# Interface mutations in an antibody Fv designed against a ParE-like toxin

## The starting design and how it sits

The starting design is an antibody Fv modelled against a bacterial ParE-like toxin domain-containing protein.

Target sequence: MKSSTTQRFRERLAALPERIQREARESYRLFLTAPHSSSLRFKRVNRKRPYYSARVGRNYRVLGMLEDVTINWFWIGPHDEYDRLVAALN

Starting design: VH: EVQLVQSGAEVKKPGSSVKVSCKASGGTLLLDIVSWVRQAPGQGLEWMGGIVSMFGSANYAQKFQGRVTITADESTSTAYMELSSLRSEDTAVYYCARDLFTSLERDISWGQGTLVTVSS VL: NFMLTQPHSVSESPGKTVTISCTRSSGSIGDQIVIWYQQRPGSAPTTVIYRDDERPSGVPDRFSGSIDSSSNSASLTISGLKTEDEADYYCQSFDTSSGEEVFGGGTKLTVL

Modelled complex:
């Protein structure tokens, strides 16, 4: 499984605390080699479209969409914002 | 700076429908949550539902389920709210509100409001 | 669903400090962020507190927000009150079980 990021994802990541930026880079490296590692909590979050989530540290999440064999990560943020976004996925 | 501009005031009869538009100027809707919130005269704020434009799906308050439809058009950066089977108690100012978390602003932007009056 | 209860009205003199409470009826106030809005008559609301205690750009630092888990409430505190602070104030939080946003009933602040 391949991985990419959107420009908006990279902009949002750059605005987060430096510790979270480091944790996101660590999670990204782990995803490339072991995407099903239990620490990532990589899972599908929508039945109709192939949206996926993974964990960054304790309190952050990322959202991506699978196209062919590539997950395109388009959002990163704290768990409370994640809950609001996932609620909008039907 | 993102501004939300809503369609103009409307006068409707009971049993009809209204569709209010909310256009984002200076940006796109993207992953921002666009909520619809109404305020009856002299009353508080009441959440009706919200949509993420990229997802193309909406979530609704139980009170409005079955009467409200919220949509978004990414190409025009416009969200819509349609309320059907209008009653006199639906007379209110209808606001759109955009949570700006994808734009790195920690803020919520509000449209100017659209007065919908339901009277016979 | 939970409710957010605010006092109907509060009043205080210019230069003083006022605190507006927002009490959650069930579940923990700390489960989700609390947002505070100011609404002047005839105008759309504007945000004064985002994510419990964060001020959007342009909001004076005399506006502050806090969470108190023991009373299951959020508070908006306005110090150094000015006459232009006279407005209605609303809190908002998110209910993860229903996927709904919840507003408090609103508080009319009068600056005498």
């Amino acid at each position: 499984m391949k991985s990419s990021t959107t420009q908006r994802f990279r902009e949002r990541l750059a605005a987060l605390p430096e510790r979270i930026q480091r944790e996101a880079r660590e999670s990204y490296r782990l995803f490339l080699t072991a995407p099903h590692s239990s620490s990532l909590r990589f899972k599908r979050v929508n039945r109709k479209r192939p949206y996926y989530s993974a964990r960054v540290g304790r309190n952050y999440r990322v959202l991506g969409m699978l196209e062919d064999v590539t997950i395109n990560w388009f959002w990163i943020g704290p768990h409370d914002e994640y809950d609001r976004l996932v609620a909008a996925l039907n | 700076e993102v501004q939300l501009v809503q369609s103009g005031a409307e006068v409707k009869k009971p049993g009809s429908s209204v569709k209010v538009s909310c256009k984002a100027s200076g940006g796109t809707l993207l992953l921002d949550i666009v909520s619809w919130v109404r305020q009856a005269p002299g009353q508080g704020l009441e959440w009706m539902g919200g949509i993420v434009s990229m997802f193309g799906s909406a979530n609704y308050a139980q009170k409005f389920q079955g009467r409200v439809t919220i949509t978004a058009d990414e190409s025009t950066s416009t969200a819509y709210m349609e309320l059907s089977s209008l009653r006199s108690e639906d007379t209110a100012v209808y606001y759109c509100a955009r949570d700006l978390f994808t734009s790195l602003e920690r803020d919520i932007s509000w449209g100017q409001g659209t007065l919908v009056t339901v009277s016979s | 669903n939970f409710m957010l209860t605010q006092p109907h009205s509060v009043s205080e003199s210019p230069g003083k400090t006022v605190t507006i409470s927002c009490t959650r009826s069930s579940g923990s106030i700390g489960d989700q962020i609390v947002i505070w809005y100011q609404q002047r008559p005839g105008s759309a609301p504007t945000t004064v507190i985002y994510r419990d205690d964060e001020r959007p750009s342009g909001v004076p630092d005399r506006f502050s927000g806090s969470i108190d888990s023991s009373s299951n409430s959020a508070s908006l505190t306005i110090s150094g009150l000015k006459t232009e602070d006279e407005a209605d104030y609303y809190c908002q939080s998110f209910d993860t079980s229903s996927g709904e946003e919840v507003f408090g009933g609103g508080t009319k602040l009068t600056v005498l």

Binder residues are marked HC (heavy chain) or LC (light chain), and unmarked residues belong to the target. Numbering is sequential along each chain. Every structure and every effect on binding here is a computational prediction, not a measurement.

The HC covers a largely hydrophobic patch. HC Leu31 rests on Phe74 and Trp75, while HC Phe55 nestles among Tyr51, Phe74, Leu85, Ala88 and Leu89. The LC faces a charged stretch of helix, where LC Arg51 forms salt bridges with Asp80 and Glu81, and LC Glu101 pairs with Arg84. Each round mutates the incumbent, the best design so far.

## Around Leu85, Ala87 and Ala88

Round 1 tries LC Gly99Phe in CDR-L3, where the glycine only grazes Ala87. The predicted effect on binding, judged against the incumbent, is neutral. The new ring lies against Ala87, but covering so small a side chain probably adds little.

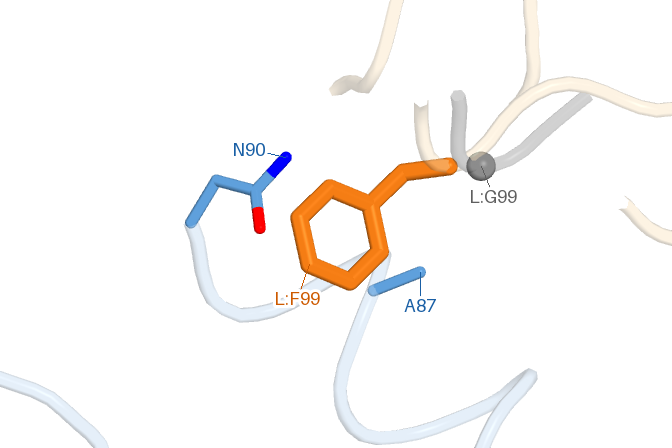
LC Gly99Phe beside Ala87 and Asn90, with the old side chain gray, the new one orange and target residues blue. The close-ups each come from a single predicted structure, whose polar contacts are dashed; some don't hold up in repeat predictions, and the text doesn't count them.

Round 2 pairs HC Val52Ile with HC Phe101Tyr. The valine, in CDR-H2, touches Ala88. The phenylalanine, in CDR-H3, sits against Glu81 and Leu85 and has a backbone hydrogen bond to Arg12. I'd call the pair a heavy loser for predicted binding. No reliable pose emerges, and this round alone cannot separate the mutations.

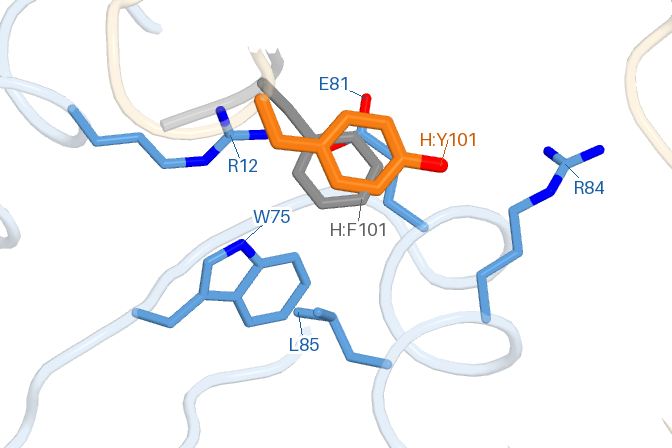
HC Phe101Tyr laid onto the earlier design's pose, near Arg12, Glu81 and Leu85.

Round 3 combines HC Met54Gly, at a CDR-H2 contact with Phe74, and HC Phe101Leu, at the ring against Glu81 and Leu85. In the prediction, the combination seems to hurt binding badly. The Fv's placement becomes uncertain. Lost hydrophobic packing is a plausible cause, at either site or both.

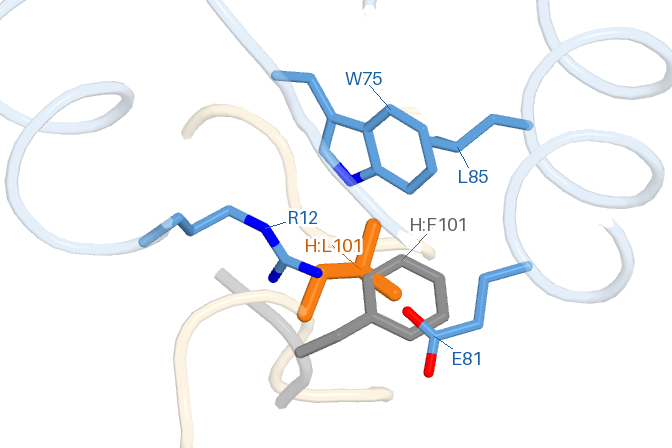
HC Phe101Leu among Arg12, Trp75, Glu81 and Leu85.

Round 4 makes HC Asn59Asp in CDR-H2, where the asparagine brushes Ala87 and Asn90. Modelled binding against that of the incumbent is far weaker. There is no dependable pose to inspect. The mutation adds a negative charge at nearly constant size, but such light contacts do not explain the loss.

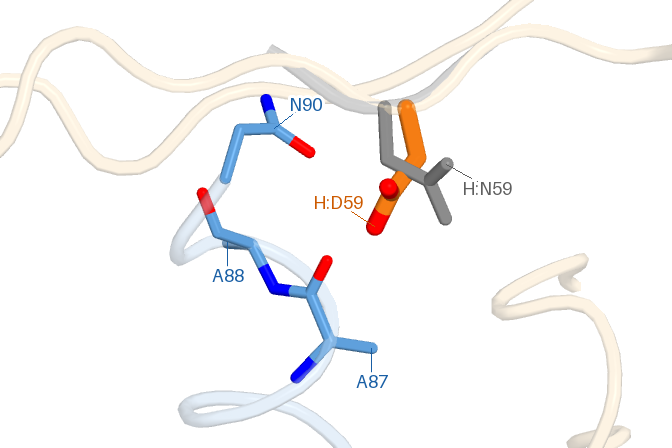
HC Asn59Asp laid onto the earlier design's pose, near Ala87, Ala88 and Asn90.

Round 5 tests HC Asn59Ser, at the same faint contact with Ala87 and Asn90. Versus the incumbent, it is predicted to bind far worse, again without a settled pose. Serine is uncharged, so charge alone cannot account for both results.

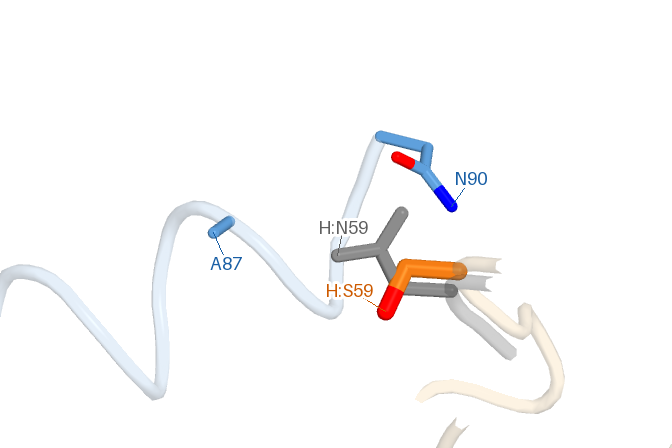
HC Asn59Ser beside Ala87 and Asn90.

Round 6 takes HC Phe101Tyr alone, adding a hydroxyl to the ring that meets Glu81 and Leu85. Relative to the incumbent, still the starting design, it leaves the computed association about the same. Tyrosine keeps the old contacts, while HC Arg106 gains a salt bridge to Glu81 and HC Leu104 leaves Ala15. The loss in round 2 therefore points to HC Val52Ile, alone or in combination, perhaps through crowding near Ala88.

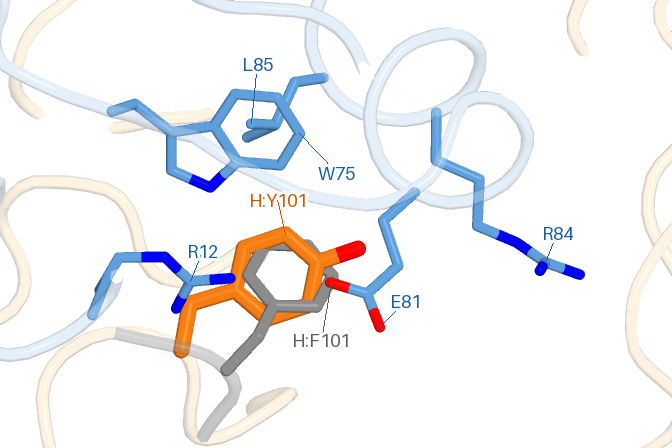
HC Phe101Tyr among Arg12, Trp75, Glu81, Arg84 and Leu85.

## Around Arg8, Arg12, Asp80 and Glu81

Round 7 brings together HC Thr102Asp and LC Ile33Arg. The threonine, in CDR-H3, skims Arg12 and Trp75, and the isoleucine, in CDR-L1, rests on Asp80 and Arg84. The predicted effect on binding is a large improvement, and the double mutant becomes the incumbent.

HC Asp102 lies against Arg8 and forms a salt bridge with it. LC Arg33 makes a backbone hydrogen bond to Asp80, though it also touches the like-charged Arg84, and HC Arg106 pairs with Glu81. Better charge matching is the likely reason, with an acid by the basic helix and a base by the acidic patch. Neither mutation can take sole credit.

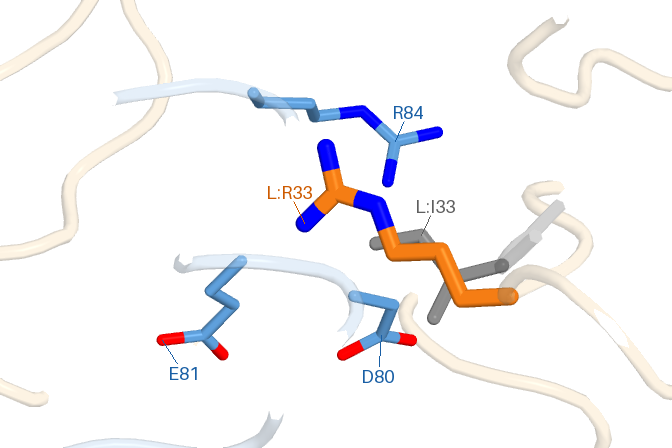
LC Ile33Arg beside Asp80, Glu81 and Arg84.

Round 8 tries HC Arg106Trp with LC Arg33Tyr, replacing the CDR-H3 partner of Glu81 and the arginine beside Asp80 and Arg84. I'd call this a loser for modelled binding, by a wide margin. The complex has no trustworthy pose. Both mutations remove positive charge near target acids, which may be the cost.

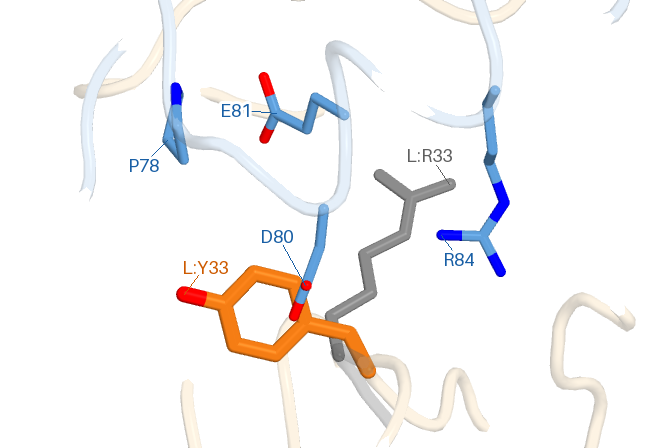
LC Arg33Tyr near Pro78, Asp80, Glu81 and Arg84.

Round 9 makes HC Phe101His. In the incumbent, the phenylalanine touches Glu81, Arg84 and Leu85. The mutation seems to help predicted binding and is carried forward. Histidine keeps the backbone bond to Arg12, fits against Trp75 and Leu85, and hydrogen-bonds to Glu81. Next door, HC Asp102 trades its packing against Arg8 for a backbone bond to Arg12. A ring with polar nitrogens probably suits this partly charged site, since neither phenylalanine nor tyrosine makes the bond to Glu81.

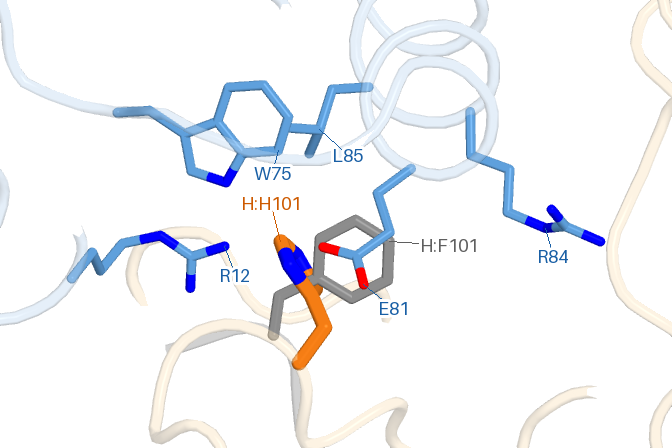
HC Phe101His among Arg12, Trp75, Glu81, Arg84 and Leu85.

Round 10 tests LC Asp31Leu in CDR-L1, where the aspartate scarcely reaches His79 and Asp80. Computed binding is about equivalent to the incumbent's. Leucine is just as peripheral, which likely explains the indifference. Some HC contacts shift, and the bond from HC His101 to Glu81 disappears, so that bond may not be the whole explanation for round 9.

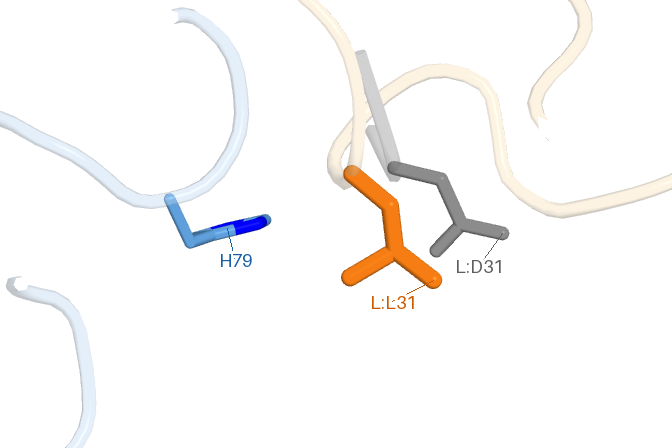
LC Asp31Leu beside His79.

Round 11 takes LC Arg33Tyr alone, replacing the arginine that bonds to Asp80 and leans on Arg84. Versus the incumbent, it is expected to bind far worse. Tyrosine touches Asp80 but loses the hydrogen bond and the Arg84 contact, while HC Asp102 settles back against Arg8. This isolates LC Arg33 as important, probably because a neutral ring cannot complement the nearby acids.

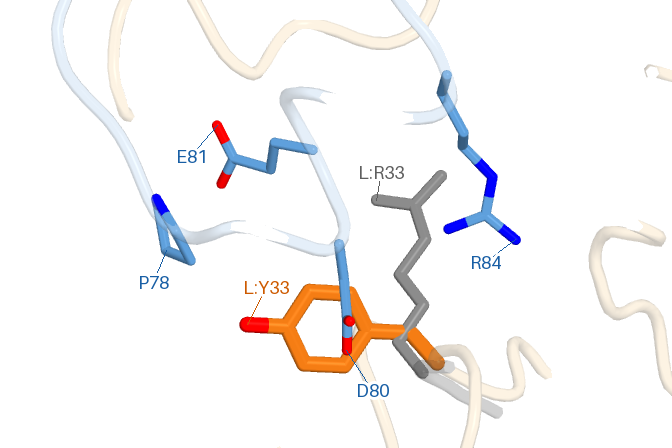
LC Arg33Tyr with Pro78, Asp80, Glu81 and Arg84.

## Along the helix from Asp80 to Ala88

Round 12 tries LC Gln32Ser in CDR-L1. The glutamine rests on Asp80 and hydrogen-bonds to Asp83 and Arg84. Relative to the incumbent, the mutation hardly alters the predicted association and is not kept. Serine retains only the bond to Arg84, but LC Arg33 gains contact with Pro78 and a salt bridge to Asp80, which may compensate.

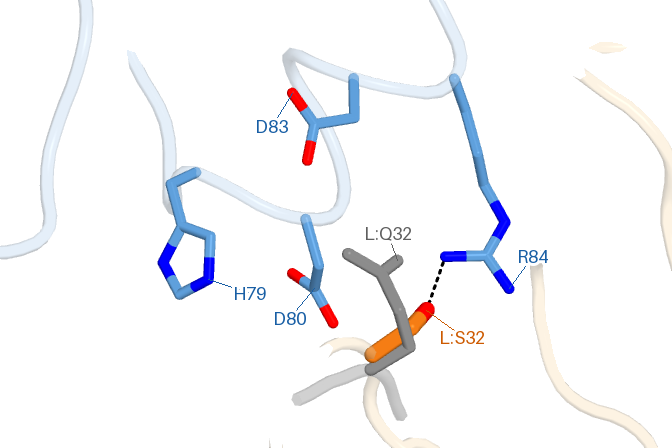
LC Gln32Ser near His79, Asp80, Asp83 and Arg84.

Round 13 makes HC Asn59Trp, where the asparagine now sits against Ala87. The computed effect on binding is neutral, and the incumbent stays. Tryptophan spans Ala87 and Ala88 while HC Val52 loses touch with Leu85, possibly an even trade. The position appears to have room for bulk, although aspartate and serine were tested in a different background.

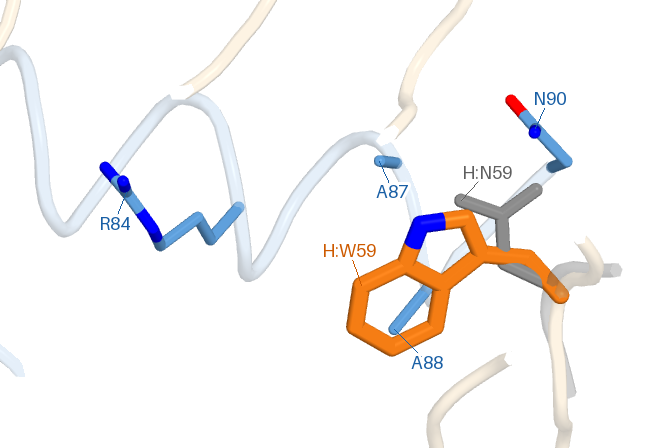
HC Asn59Trp near Arg84, Ala87, Ala88 and Asn90.

Round 14 combines LC Gln32Arg and LC Glu101Met. The glutamine contacts Asp80, Asp83 and Arg84, and the glutamate, in CDR-L3, forms a salt bridge with Arg84. I'd call the combination a major loser for predicted binding. No pose is reliable enough to read. Removing an acidic partner of Arg84 while adding a positive charge nearby is a plausible cause, but neither mutation is tested alone.

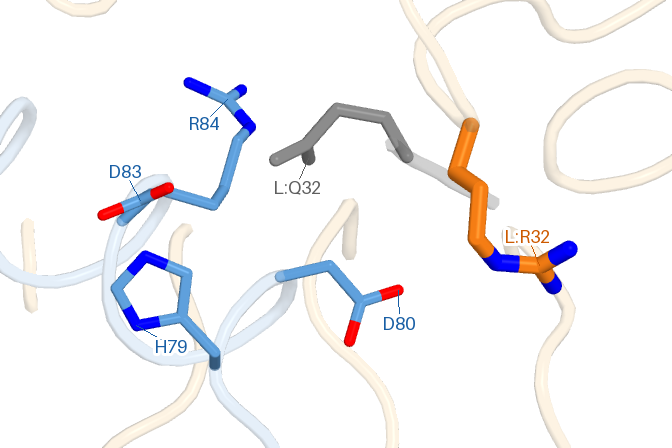
LC Gln32Arg near His79, Asp80, Asp83 and Arg84.

Round 15 tests LC Thr96Arg in CDR-L3, where the threonine touches Asp83. It seems to help modelled binding, and the variant becomes the incumbent. Arginine keeps that contact and adds a salt bridge to Asp83. LC Arg33 also pairs with Asp80 and Glu81 and no longer sits close to Arg84. The gain likely reflects better charge pairing across the acidic patch.

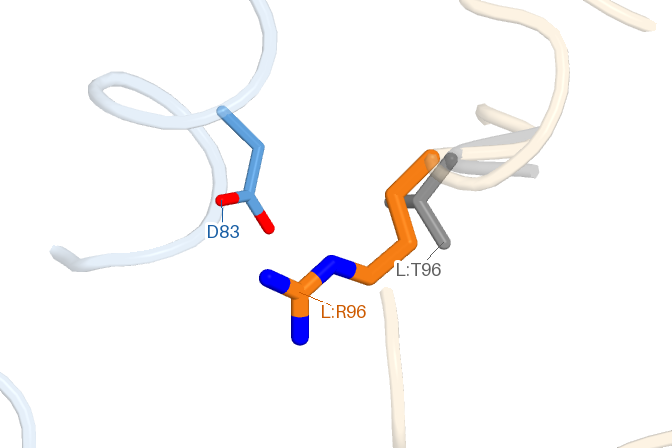
LC Thr96Arg beside Asp83.

Round 16 tries LC Gln32Pro, where the glutamine lies against Asp80 and hydrogen-bonds to Asp83. Predicted binding is about equivalent, so the incumbent stands. Proline keeps the Asp80 contact and gives up the hydrogen bond, which appears dispensable, as it does with serine.

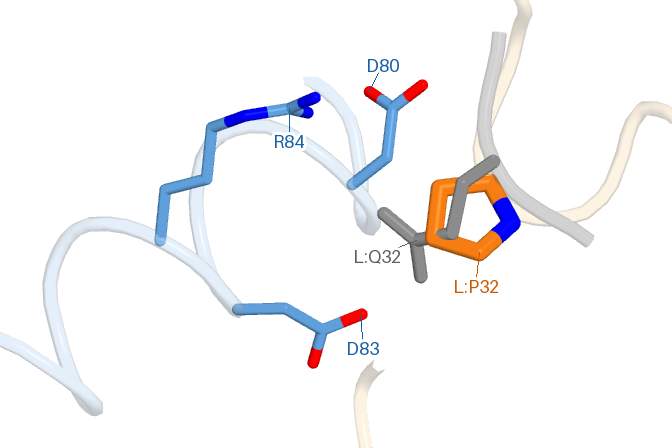
LC Gln32Pro near Asp80, Asp83 and Arg84.

## The whole interface

The best design is the one from round 15, carrying HC Phe101His, HC Thr102Asp, LC Ile33Arg and LC Thr96Arg. It is predicted to bind far better than the start, and its interface is modelled with confidence.

Final design: VH: EVQLVQSGAEVKKPGSSVKVSCKASGGTLLLDIVSWVRQAPGQGLEWMGGIVSMFGSANYAQKFQGRVTITADESTSTAYMELSSLRSEDTAVYYCARDLHDSLERDISWGQGTLVTVSS VL: NFMLTQPHSVSESPGKTVTISCTRSSGSIGDQRVIWYQQRPGSAPTTVIYRDDERPSGVPDRFSGSIDSSSNSASLTISGLKTEDEADYYCQSFDRSSGEEVFGGGTKLTVL

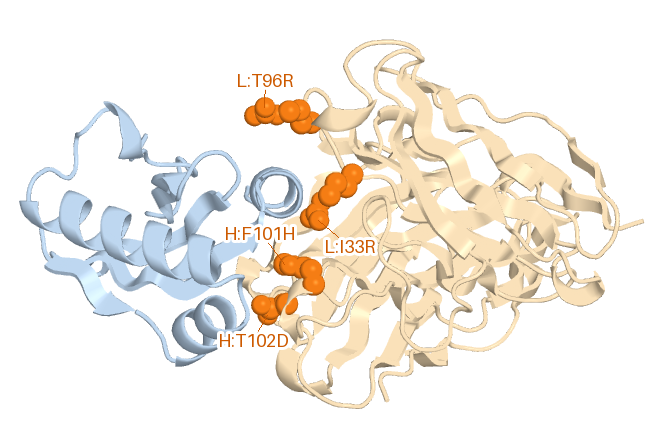
The final complex, with the target pale blue, the binder pale orange and side chains that differ from the start as orange spheres.

The predictions favor a binder that covers the hydrophobic patch and matches the charges around it. Nonpolar side chains at HC 31, 33, 52, 54 and 55 cover the surface around Phe74, Trp75, Leu85 and Ala88, though none is varied alone. At the polar edge of that patch, HC 101 does best with histidine, ahead of phenylalanine and, by inference, tyrosine.

For the acids Asp80, Glu81 and Asp83, the predictions favor arginine at LC 33 and LC 96, alongside LC Arg51. The target's arginines are met by acids, with HC Asp102 facing Arg8 and Arg12 and LC Glu101 facing Arg84. LC 31 tolerates leucine, LC 32 serine or proline, LC 99 phenylalanine and HC 59 tryptophan, all without predicted gain.

The predictions argue against tyrosine at LC 33, aspartate or serine at HC 59, and probably isoleucine at HC 52. They also disfavor HC Met54Gly with HC Phe101Leu, and LC Gln32Arg with LC Glu101Met, though those warnings apply only to the pairs.